# Substitutions in an antibody Fv directed at a head decoration protein

The target is a head decoration protein from Xanthomonadaceae.

Target sequence: MKSTPITATAFKTGNSPFLRGGSATFSNLSASAATLQGSDTEAGTYTTLATLPATSQTEVQNLPQWIKLSAAGTVYALAG

Starting Fv, with heavy (HC) and light (LC) chains each numbered sequentially: VH: EVKLLESGPGLVAPSESLSITCTISGFSLTRYMVSWIRQPPGKGLEWLGVITRDGDTYFNSLFKSRLSITRDNSKSQVFLEMDSLQTDDTAMYYCAKGRTSVPMDYWGQGTSVTVSS VL: EIVMTQSPKFMSTSIGDRVNITCKATQNIEYQVTWYQQKPGQSPQALIFLTLLHATGVPARFTGSGSGTDFTLTINNVKSEDLADYFCLQEYDDVDTFGSGTKLEIK

Predicted complex (target, then binder):
Amino acid sequence: MKSTPITATAFKTGNSPFLRGGSATFSNLSASAATLQGSDTEAGTYTTLATLPATSQTEVQNLPQWIKLSAAGTVYALAG
Amino acid sequence: EVKLLESGPGLVAPSESLSITCTISGFSLTRYMVSWIRQPPGKGLEWLGVITRDGDTYFNSLFKSRLSITRDNSKSQVFLEMDSLQTDDTAMYYCAKGRTSVPMDYWGQGTSVTVSS
Amino acid sequence: EIVMTQSPKFMSTSIGDRVNITCKATQNIEYQVTWYQQKPGQSPQALIFLTLLHATGVPARFTGSGSGTDFTLTINNVKSEDLADYFCLQEYDDVDTFGSGTKLEIK
Repeated sequence: MKSTPITATAFKTGNSPFLRGGSATFSNLSASAATLQGSDTEAGTYTTLATLPATSQTEVQNLPQWIKLSAAGTVYALAG
Repeated sequence: EVKLLESGPGLVAPSESLSITCTISGFSLTRYMVSWIRQPPGKGLEWLGVITRDGDTYFNSLFKSRLSITRDNSKSQVFLEMDSLQTDDTAMYYCAKGRTSVPMDYWGQGTSVTVSS
Repeated sequence: EIVMTQSPKFMSTSIGDRVNITCKATQNIEYQVTWYQQKPGQSPQALIFLTLLHATGVPARFTGSGSGTDFTLTINNVKSEDLADYFCLQEYDDVDTFGSGTKLEIK
């Protein structure tokens, strides 16, 4: 899957050949903004990487090893 | 300015191999994947395969046994090779690049390949 | 393999009309559909990706909808420059699959 669904469940960026380059574009299909969060460890403290405006695309660089949404949403990540 | 240009042999005899070069400019192969698509005359689009920014390849299962995609990042070139051509392989062949958020948003003009006995 | 069944195969319409083109997938592919336009003598161009997002420069009269297995491209207020072939593409798995295409003619 070239576009990777991003959910409120933590996802390891190194597990996707399309994300492991450290940057991606996040497409938020929802009419509500979403918050992308990240951490260097799965169980660590997640901090905000970006706010993803409604019905938008946002490029985020320097992705940490673990990413998730702060709440359930409809977001896809694509790198390259 | 993003550009892709396909260059191929034009005419190929049946059972021979096809080699097409996609020469790119305005982007890096280390950041963006390049896909190959073909279109037989008067017919629809057929996706052939892709080379990712990491150099991994994925192929349409119908063509997988006959296809190879490689690249030379220093020359900004991607190569499509297809073996054992038959007349139904006659088509326009395209290479395409995604924008940061849109897969296959920039296409080359295509190169026509005719397989004729 | 995921098959995309596209309909109609041919459509003739008038300027100002509303046109719907559909694609049905053989399995749930979430939102991972891109719509392409190919004008005569030209390479294809992306219109809509992830079912509903506009590619750069695409007029608002083009809209996309659906999810799961059923997807629709809608062209509102058809213009003469909309004469083209239209294709859906699934990008759910590592292998992409085009629908068979719709030829749109303008009366």

All structures and binding effects described here are computed predictions, not laboratory measurements.

## HC CDR1, CDR2 and CDR3

Variant 1 combines HC R31K, M33L, T100N and S101N. Initially, HC R31 grazes target G80, HC M33 rests against target K2, F18 and G80, HC T100 brushes target T25 and L78, and HC S101 hydrogen-bonds to target Q57. Predicted affinity rises, and the variant becomes the running best.

HC N101 now hydrogen-bonds to target S3 and S27 and lies against L78, while HC L33 meets target M1. HC K31 and N100 remain peripheral. Nearby, HC T52 gains target P17, and HC R53 gains target G21 and the L19 backbone. The longer amide of HC N101 may bridge polar groups better than serine, although no substitution is isolated.

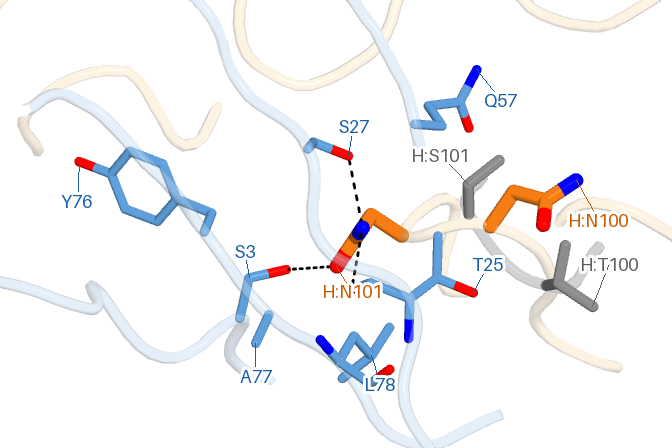
HC S101N and T100N near target S3, S27, Q57 and L78, with old side chains gray, new ones orange and target residues blue. The close-ups each come from a single predicted structure, whose polar contacts are dashed; the text counts only contacts that most of the models share.

Variant 2 makes the single substitution HC T52N, where threonine lies against target P17 and F18. Predicted affinity falls sharply. Asparagine holds no lasting contact, HC R53 loses hydrogen bonds to the target L19 and R20 backbone, and HC Y32 leaves target G80. Threonine's branched, partly nonpolar side chain probably suits the proline and phenylalanine rings and helps position HC R53.

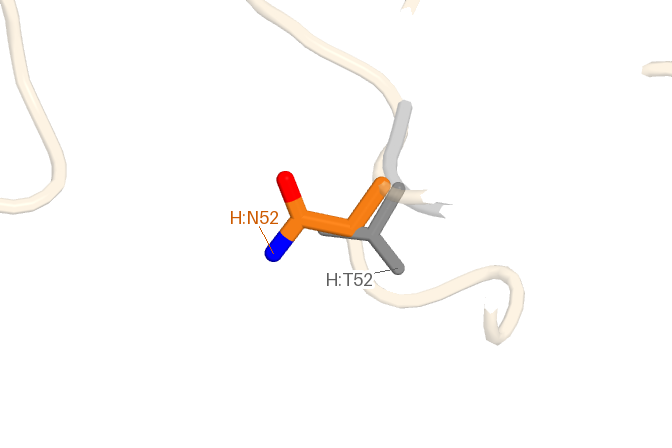
HC T52N, with the earlier binder superimposed on the variant's pose.

## Contacts across both chains

Variant 3 introduces HC L33Q and D54N with LC Y31I and Y92F. In the running best, HC L33 touches target M1, HC D54 forms a salt bridge with target R20, LC Y31 covers target L29, T74 and Y76, and the LC Y92 backbone hydrogen-bonds to target K2. The set is predicted to be very harmful, and no reliable binding mode emerges. Neutralizing a salt-bridge partner and reducing nonpolar surface could both contribute.

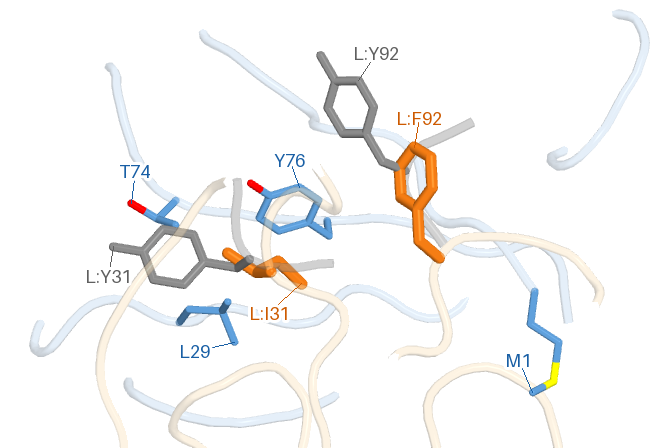
LC Y31I and Y92F with target M1, L29, T74 and Y76.

Variant 4 carries HC R53S, D54A and P103V with LC L50Y. HC R53 hydrogen-bonds to the target backbone at L19, R20 and S23 and lies along G21 and A79. HC D54 pairs with target R20, HC P103 skims target M1, and LC L50 sits against target L29 and Y76. The combination is computed to be strongly unfavorable. The Fv cannot be placed with confidence, plausibly because it loses much of its hold on the target loop around R20.

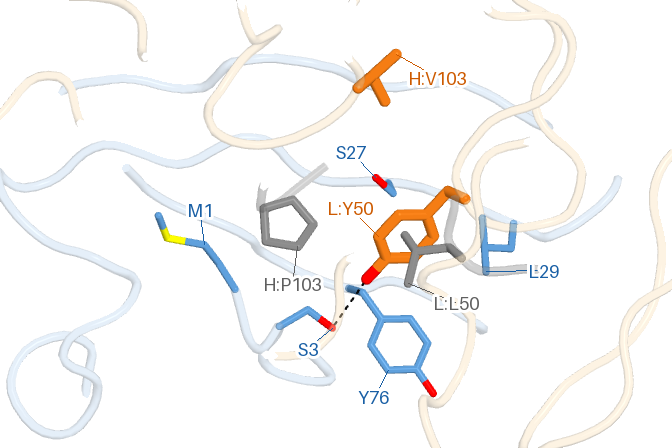
LC L50Y and HC P103V with target M1, S3, S27, L29 and Y76.

Variant 5 joins HC N100D to LC F49L, L53I and E91R. LC F49, a framework residue, rests on target Q57, and LC L53 on target L29. HC N100 only brushes target T25 and Q57, as LC E91 does target M1, K2 and S3. Predicted affinity falls steeply, leaving the bound geometry uncertain. The charge reversal at LC 91 may repel the target's positive N-terminus and K2, but its effect cannot be separated from the others.

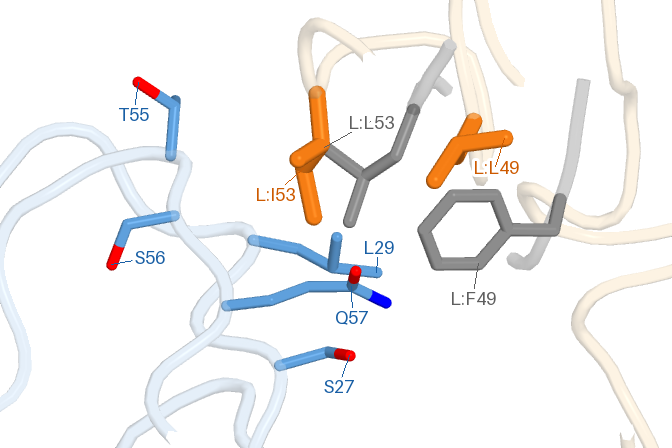
LC L53I and F49L with target L29, T55 and Q57.

Variant 6 comprises HC R53V and N100D with LC Y31W and D96E. HC R53 grips the target loop around R20, HC N100 grazes target T25 and Q57, LC Y31 covers target L29, T74 and Y76, and LC D96 hydrogen-bonds to the target M1 backbone. This set is predicted to be severely harmful and yields no dependable complex. Valine cannot supply arginine's side-chain hydrogen bonds, which is one possible cause among several.

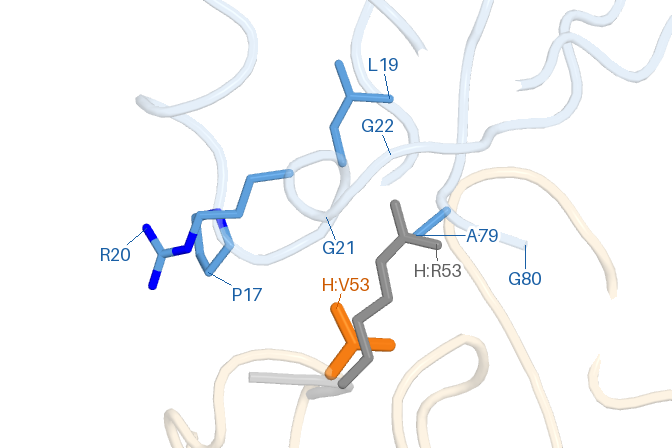
HC R53V, superimposed on the earlier design's pose, with target L19, R20, G21 and A79.

## LC CDR3 and the CDR1 loops

Variant 7 contains only LC D93Y, at an aspartate in marginal contact with target M1 and K2. The substitution is predicted to be harmless but brings no gain, and it is not kept. Tyrosine touches the same residues just as lightly, suggesting that this side chain contributes little. HC T52 also loses target P17, without evident cost.

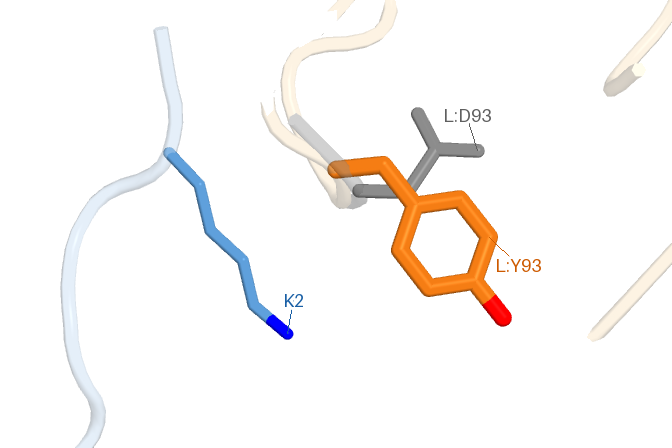
LC D93Y beside target K2.

Variant 8 combines HC L33G with LC Y31W, D93W and D94W. Beforehand, HC L33 meets target M1, LC Y31 covers target L29, T74 and Y76, LC D93 skims target M1 and K2, and LC D94 leans on target F18. A large fall in predicted affinity follows, with no trustworthy pose. Glycine may leave a gap while the tryptophans crowd the interface, though neither idea is tested separately.

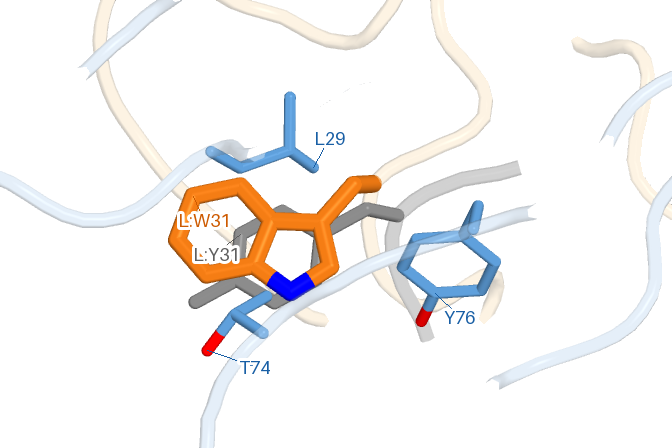
LC Y31W with target L29, T74 and Y76.

## The CDR2 loops

Variant 9 isolates HC R53S, replacing the arginine that hydrogen-bonds to the backbone of target L19, R20 and S23. It is computed to be highly unfavorable. Serine finds no stable partner and the pose shifts, separating HC T52 from target P17 and F18 and breaking the salt bridge between HC D56 and target R20. Arginine's reach and hydrogen-bond donors appear to anchor the whole CDR, and their removal could suffice to explain variant 4.

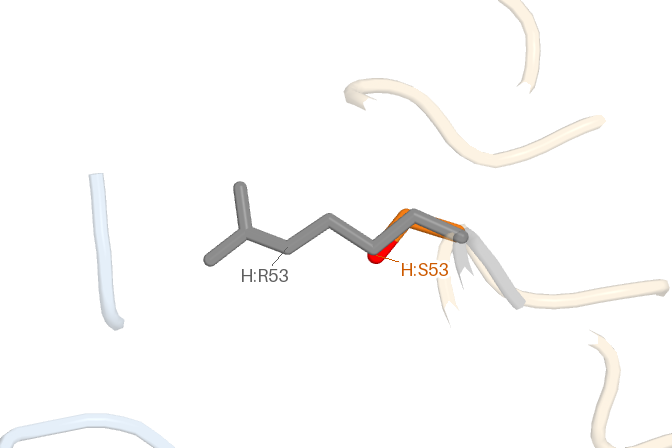
HC R53S, with the earlier binder overlaid on the variant's pose.

Variant 10 makes LC L50I, at a leucine seated against target L29 and Y76. Predicted affinity falls. Isoleucine keeps both partners, so its own contacts do not explain the result. Amid some gains elsewhere, HC R53 loses target G21 and A79, and HC N101 loses its hydrogen bond to target S27. Branching closer to the backbone may subtly alter how the Fv sits.

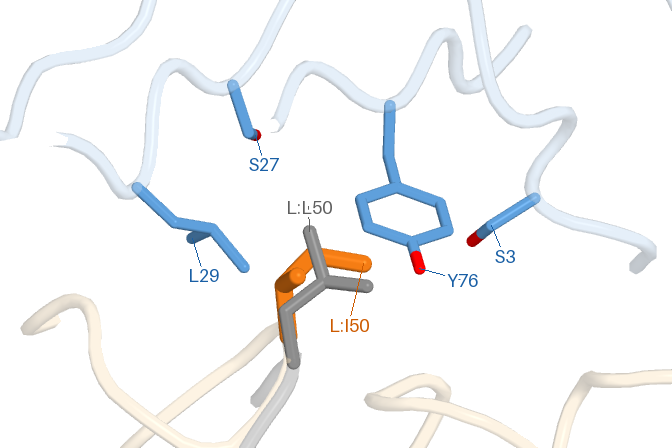
LC L50I with target S3, S27, L29 and Y76.

## HC CDR3 and the surrounding loops

Variant 11 brings together HC Y58F, N101F and P103A with LC Q32K. HC Y58 lies on target P17 and F18, HC N101 hydrogen-bonds to target S3 and S27, and HC P103 grazes target M1. LC Q32 bonds to the target S3 backbone and touches Y76. The set is predicted to be harmful.

HC F101 spreads over target S3, T25, S27 and Y76 through L78 without hydrogen bonding. HC F58 and A103 hold no persistent contacts, whereas LC K32 preserves those of glutamine. Broader packing at HC 101 may be a poor exchange for polar bonds, although the other substitutions could share responsibility.

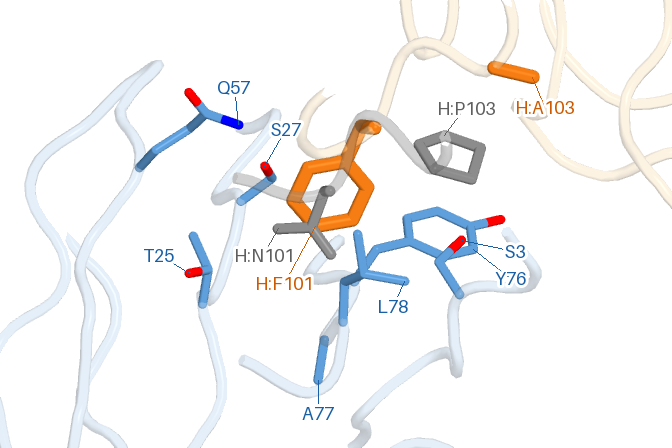
HC N101F and P103A with target S3, T25, S27, Y76 and L78.

Variant 12 changes one residue, HC N100G, where asparagine lightly touches target T25 and Q57. The substitution is predicted to be helpful and enters the running best. Glycine grazes those residues and target L78, while LC Y92 gains target M1 and HC T52 loses target P17. These contacts offer little explanation. Glycine may instead let the loop adopt a less strained conformation.

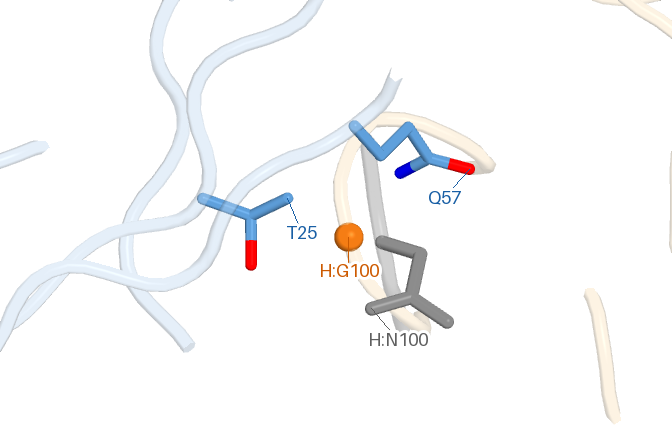
HC N100G with target T25 and Q57.

Variant 13 applies HC Y32M with LC Y31W, F49N and D94W. HC Y32 rests on target G80, LC Y31 on target L29, T74 and Y76, LC F49 on target Q57, and LC D94 on target F18. Predicted affinity falls markedly. LC W31 keeps the tyrosine's partners and LC W94 adds target M1 and P17, but HC M32 and LC N49 retain only glancing contact. Lost aromatic packing may be responsible, or the tryptophans may fit poorly despite their contacts.

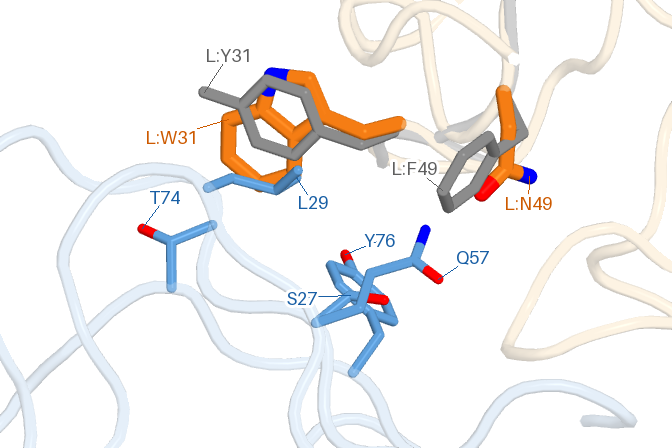
LC Y31W and F49N with target L29, Q57, T74 and Y76.

Variant 14 consists of HC Y58F, G98S and V102I with LC L52R. HC Y58 lies on target P17 and F18 and LC L52 on target L29, while HC G98 and V102 have no consistent partners. The combination is computed to be favorable and becomes the running best.

HC F58 keeps the ring contacts, HC S98 reaches target M1, and HC I102 brushes target L78. LC R52 still lies against target L29 and adds a hydrogen bond to its backbone. Elsewhere, HC K31 gains a salt bridge with target E59, although LC D96 loses one with target K2 and HC N101 loses its bond to target S3. The additions presumably outweigh the losses, but no single substitution can be credited.

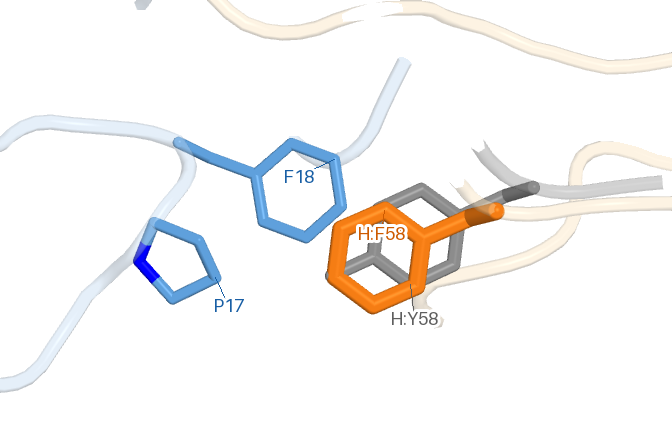
HC Y58F with target P17 and F18.

Variant 15 pairs HC N101S and P103A with LC E30G and Y31K. Here HC N101 touches target T25 and hydrogen-bonds to S27 and the Y76 backbone, while HC P103 skims target M1 and L78. LC E30 hydrogen-bonds to target Y76, and LC Y31 covers target L29, T74 and Y76. Predicted affinity falls. HC S101 keeps only the bond to target S27, LC G30 disengages, and LC K31 loses target T74. Fewer bonds to target Y76 probably cost more than HC A103 gains against target M1.

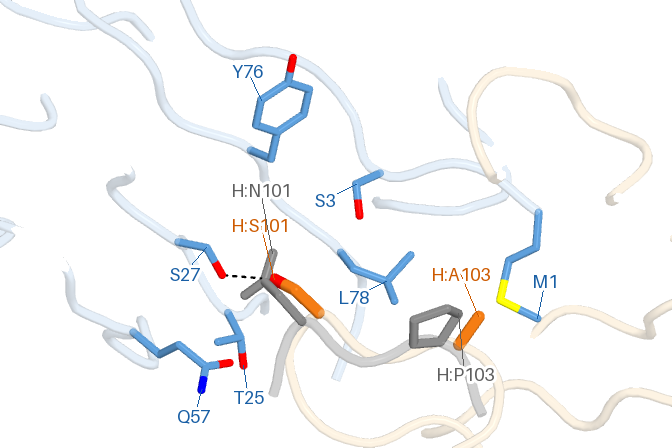
HC N101S and P103A with target M1, T25, S27, Y76 and L78.

Variant 16 carries HC R53W, G100S, N101T and P103L. HC R53 binds the target L19, R20 and S23 backbone, HC N101 binds target S27 and Y76, and HC G100 and P103 both graze target L78. The set is computed to be very unfavorable. In a shifted pose, HC W53 contacts target P17 and R20, HC S100 target F18, HC T101 target M1, and HC L103 target L78. HC K31 and Y32 leave target G80, and the salt bridge to target E59 breaks. Replacing both polar anchors likely displaces the Fv, and the new contacts seem not to compensate.

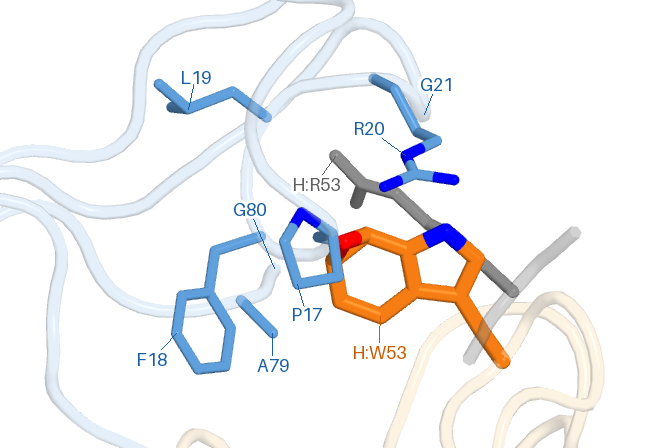
HC R53W with target P17, F18, L19, R20 and G21.

## The whole interface

The best design is variant 14, whose predicted affinity is far above that of the starting Fv and whose interface is modelled with confidence. It carries HC R31K, M33L, Y58F, G98S, T100G, S101N and V102I, together with LC L52R.

Final sequence: VH: EVKLLESGPGLVAPSESLSITCTISGFSLTKYLVSWIRQPPGKGLEWLGVITRDGDTFFNSLFKSRLSITRDNSKSQVFLEMDSLQTDDTAMYYCAKSRGNIPMDYWGQGTSVTVSS VL: EIVMTQSPKFMSTSIGDRVNITCKATQNIEYQVTWYQQKPGQSPQALIFLTRLHATGVPARFTGSGSGTDFTLTINNVKSEDLADYFCLQEYDDVDTFGSGTKLEIK

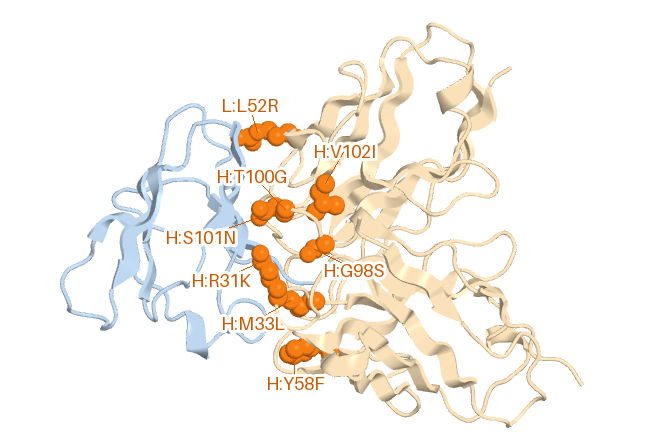
The final complex, with the target pale blue, the binder pale orange and side chains that differ from the start shown as orange spheres.

At the target loop from P17 to S23, the predictions favor arginine at HC 53 for backbone hydrogen bonds and threonine at HC 52 beside it. Single substitutions also support leucine over isoleucine at LC 50, against target L29 and Y76, and glycine over asparagine at HC 100. LC 93 tolerates either aspartate or tyrosine.

Other preferences rest on combined substitutions and modelled contacts, so they are less certain. The predictions favor acidic residues at HC 54 and 56 for target R20, an aromatic ring at HC 58 for target P17 and F18, and asparagine at HC 101 for target S27 and Y76. Around target L29, Q57 and Y76, they favor the rings of LC Y31 and F49, with hydrogen bonds from LC E30 and R52. HC K31 suits target E59, while HC L33 and LC D96 hold target M1.

The predictions argue against replacing HC R53 or T52 and, more tentatively, against adding several tryptophans, placing a positive charge at LC 91, or trading hydrogen bonds for bulk at HC 101.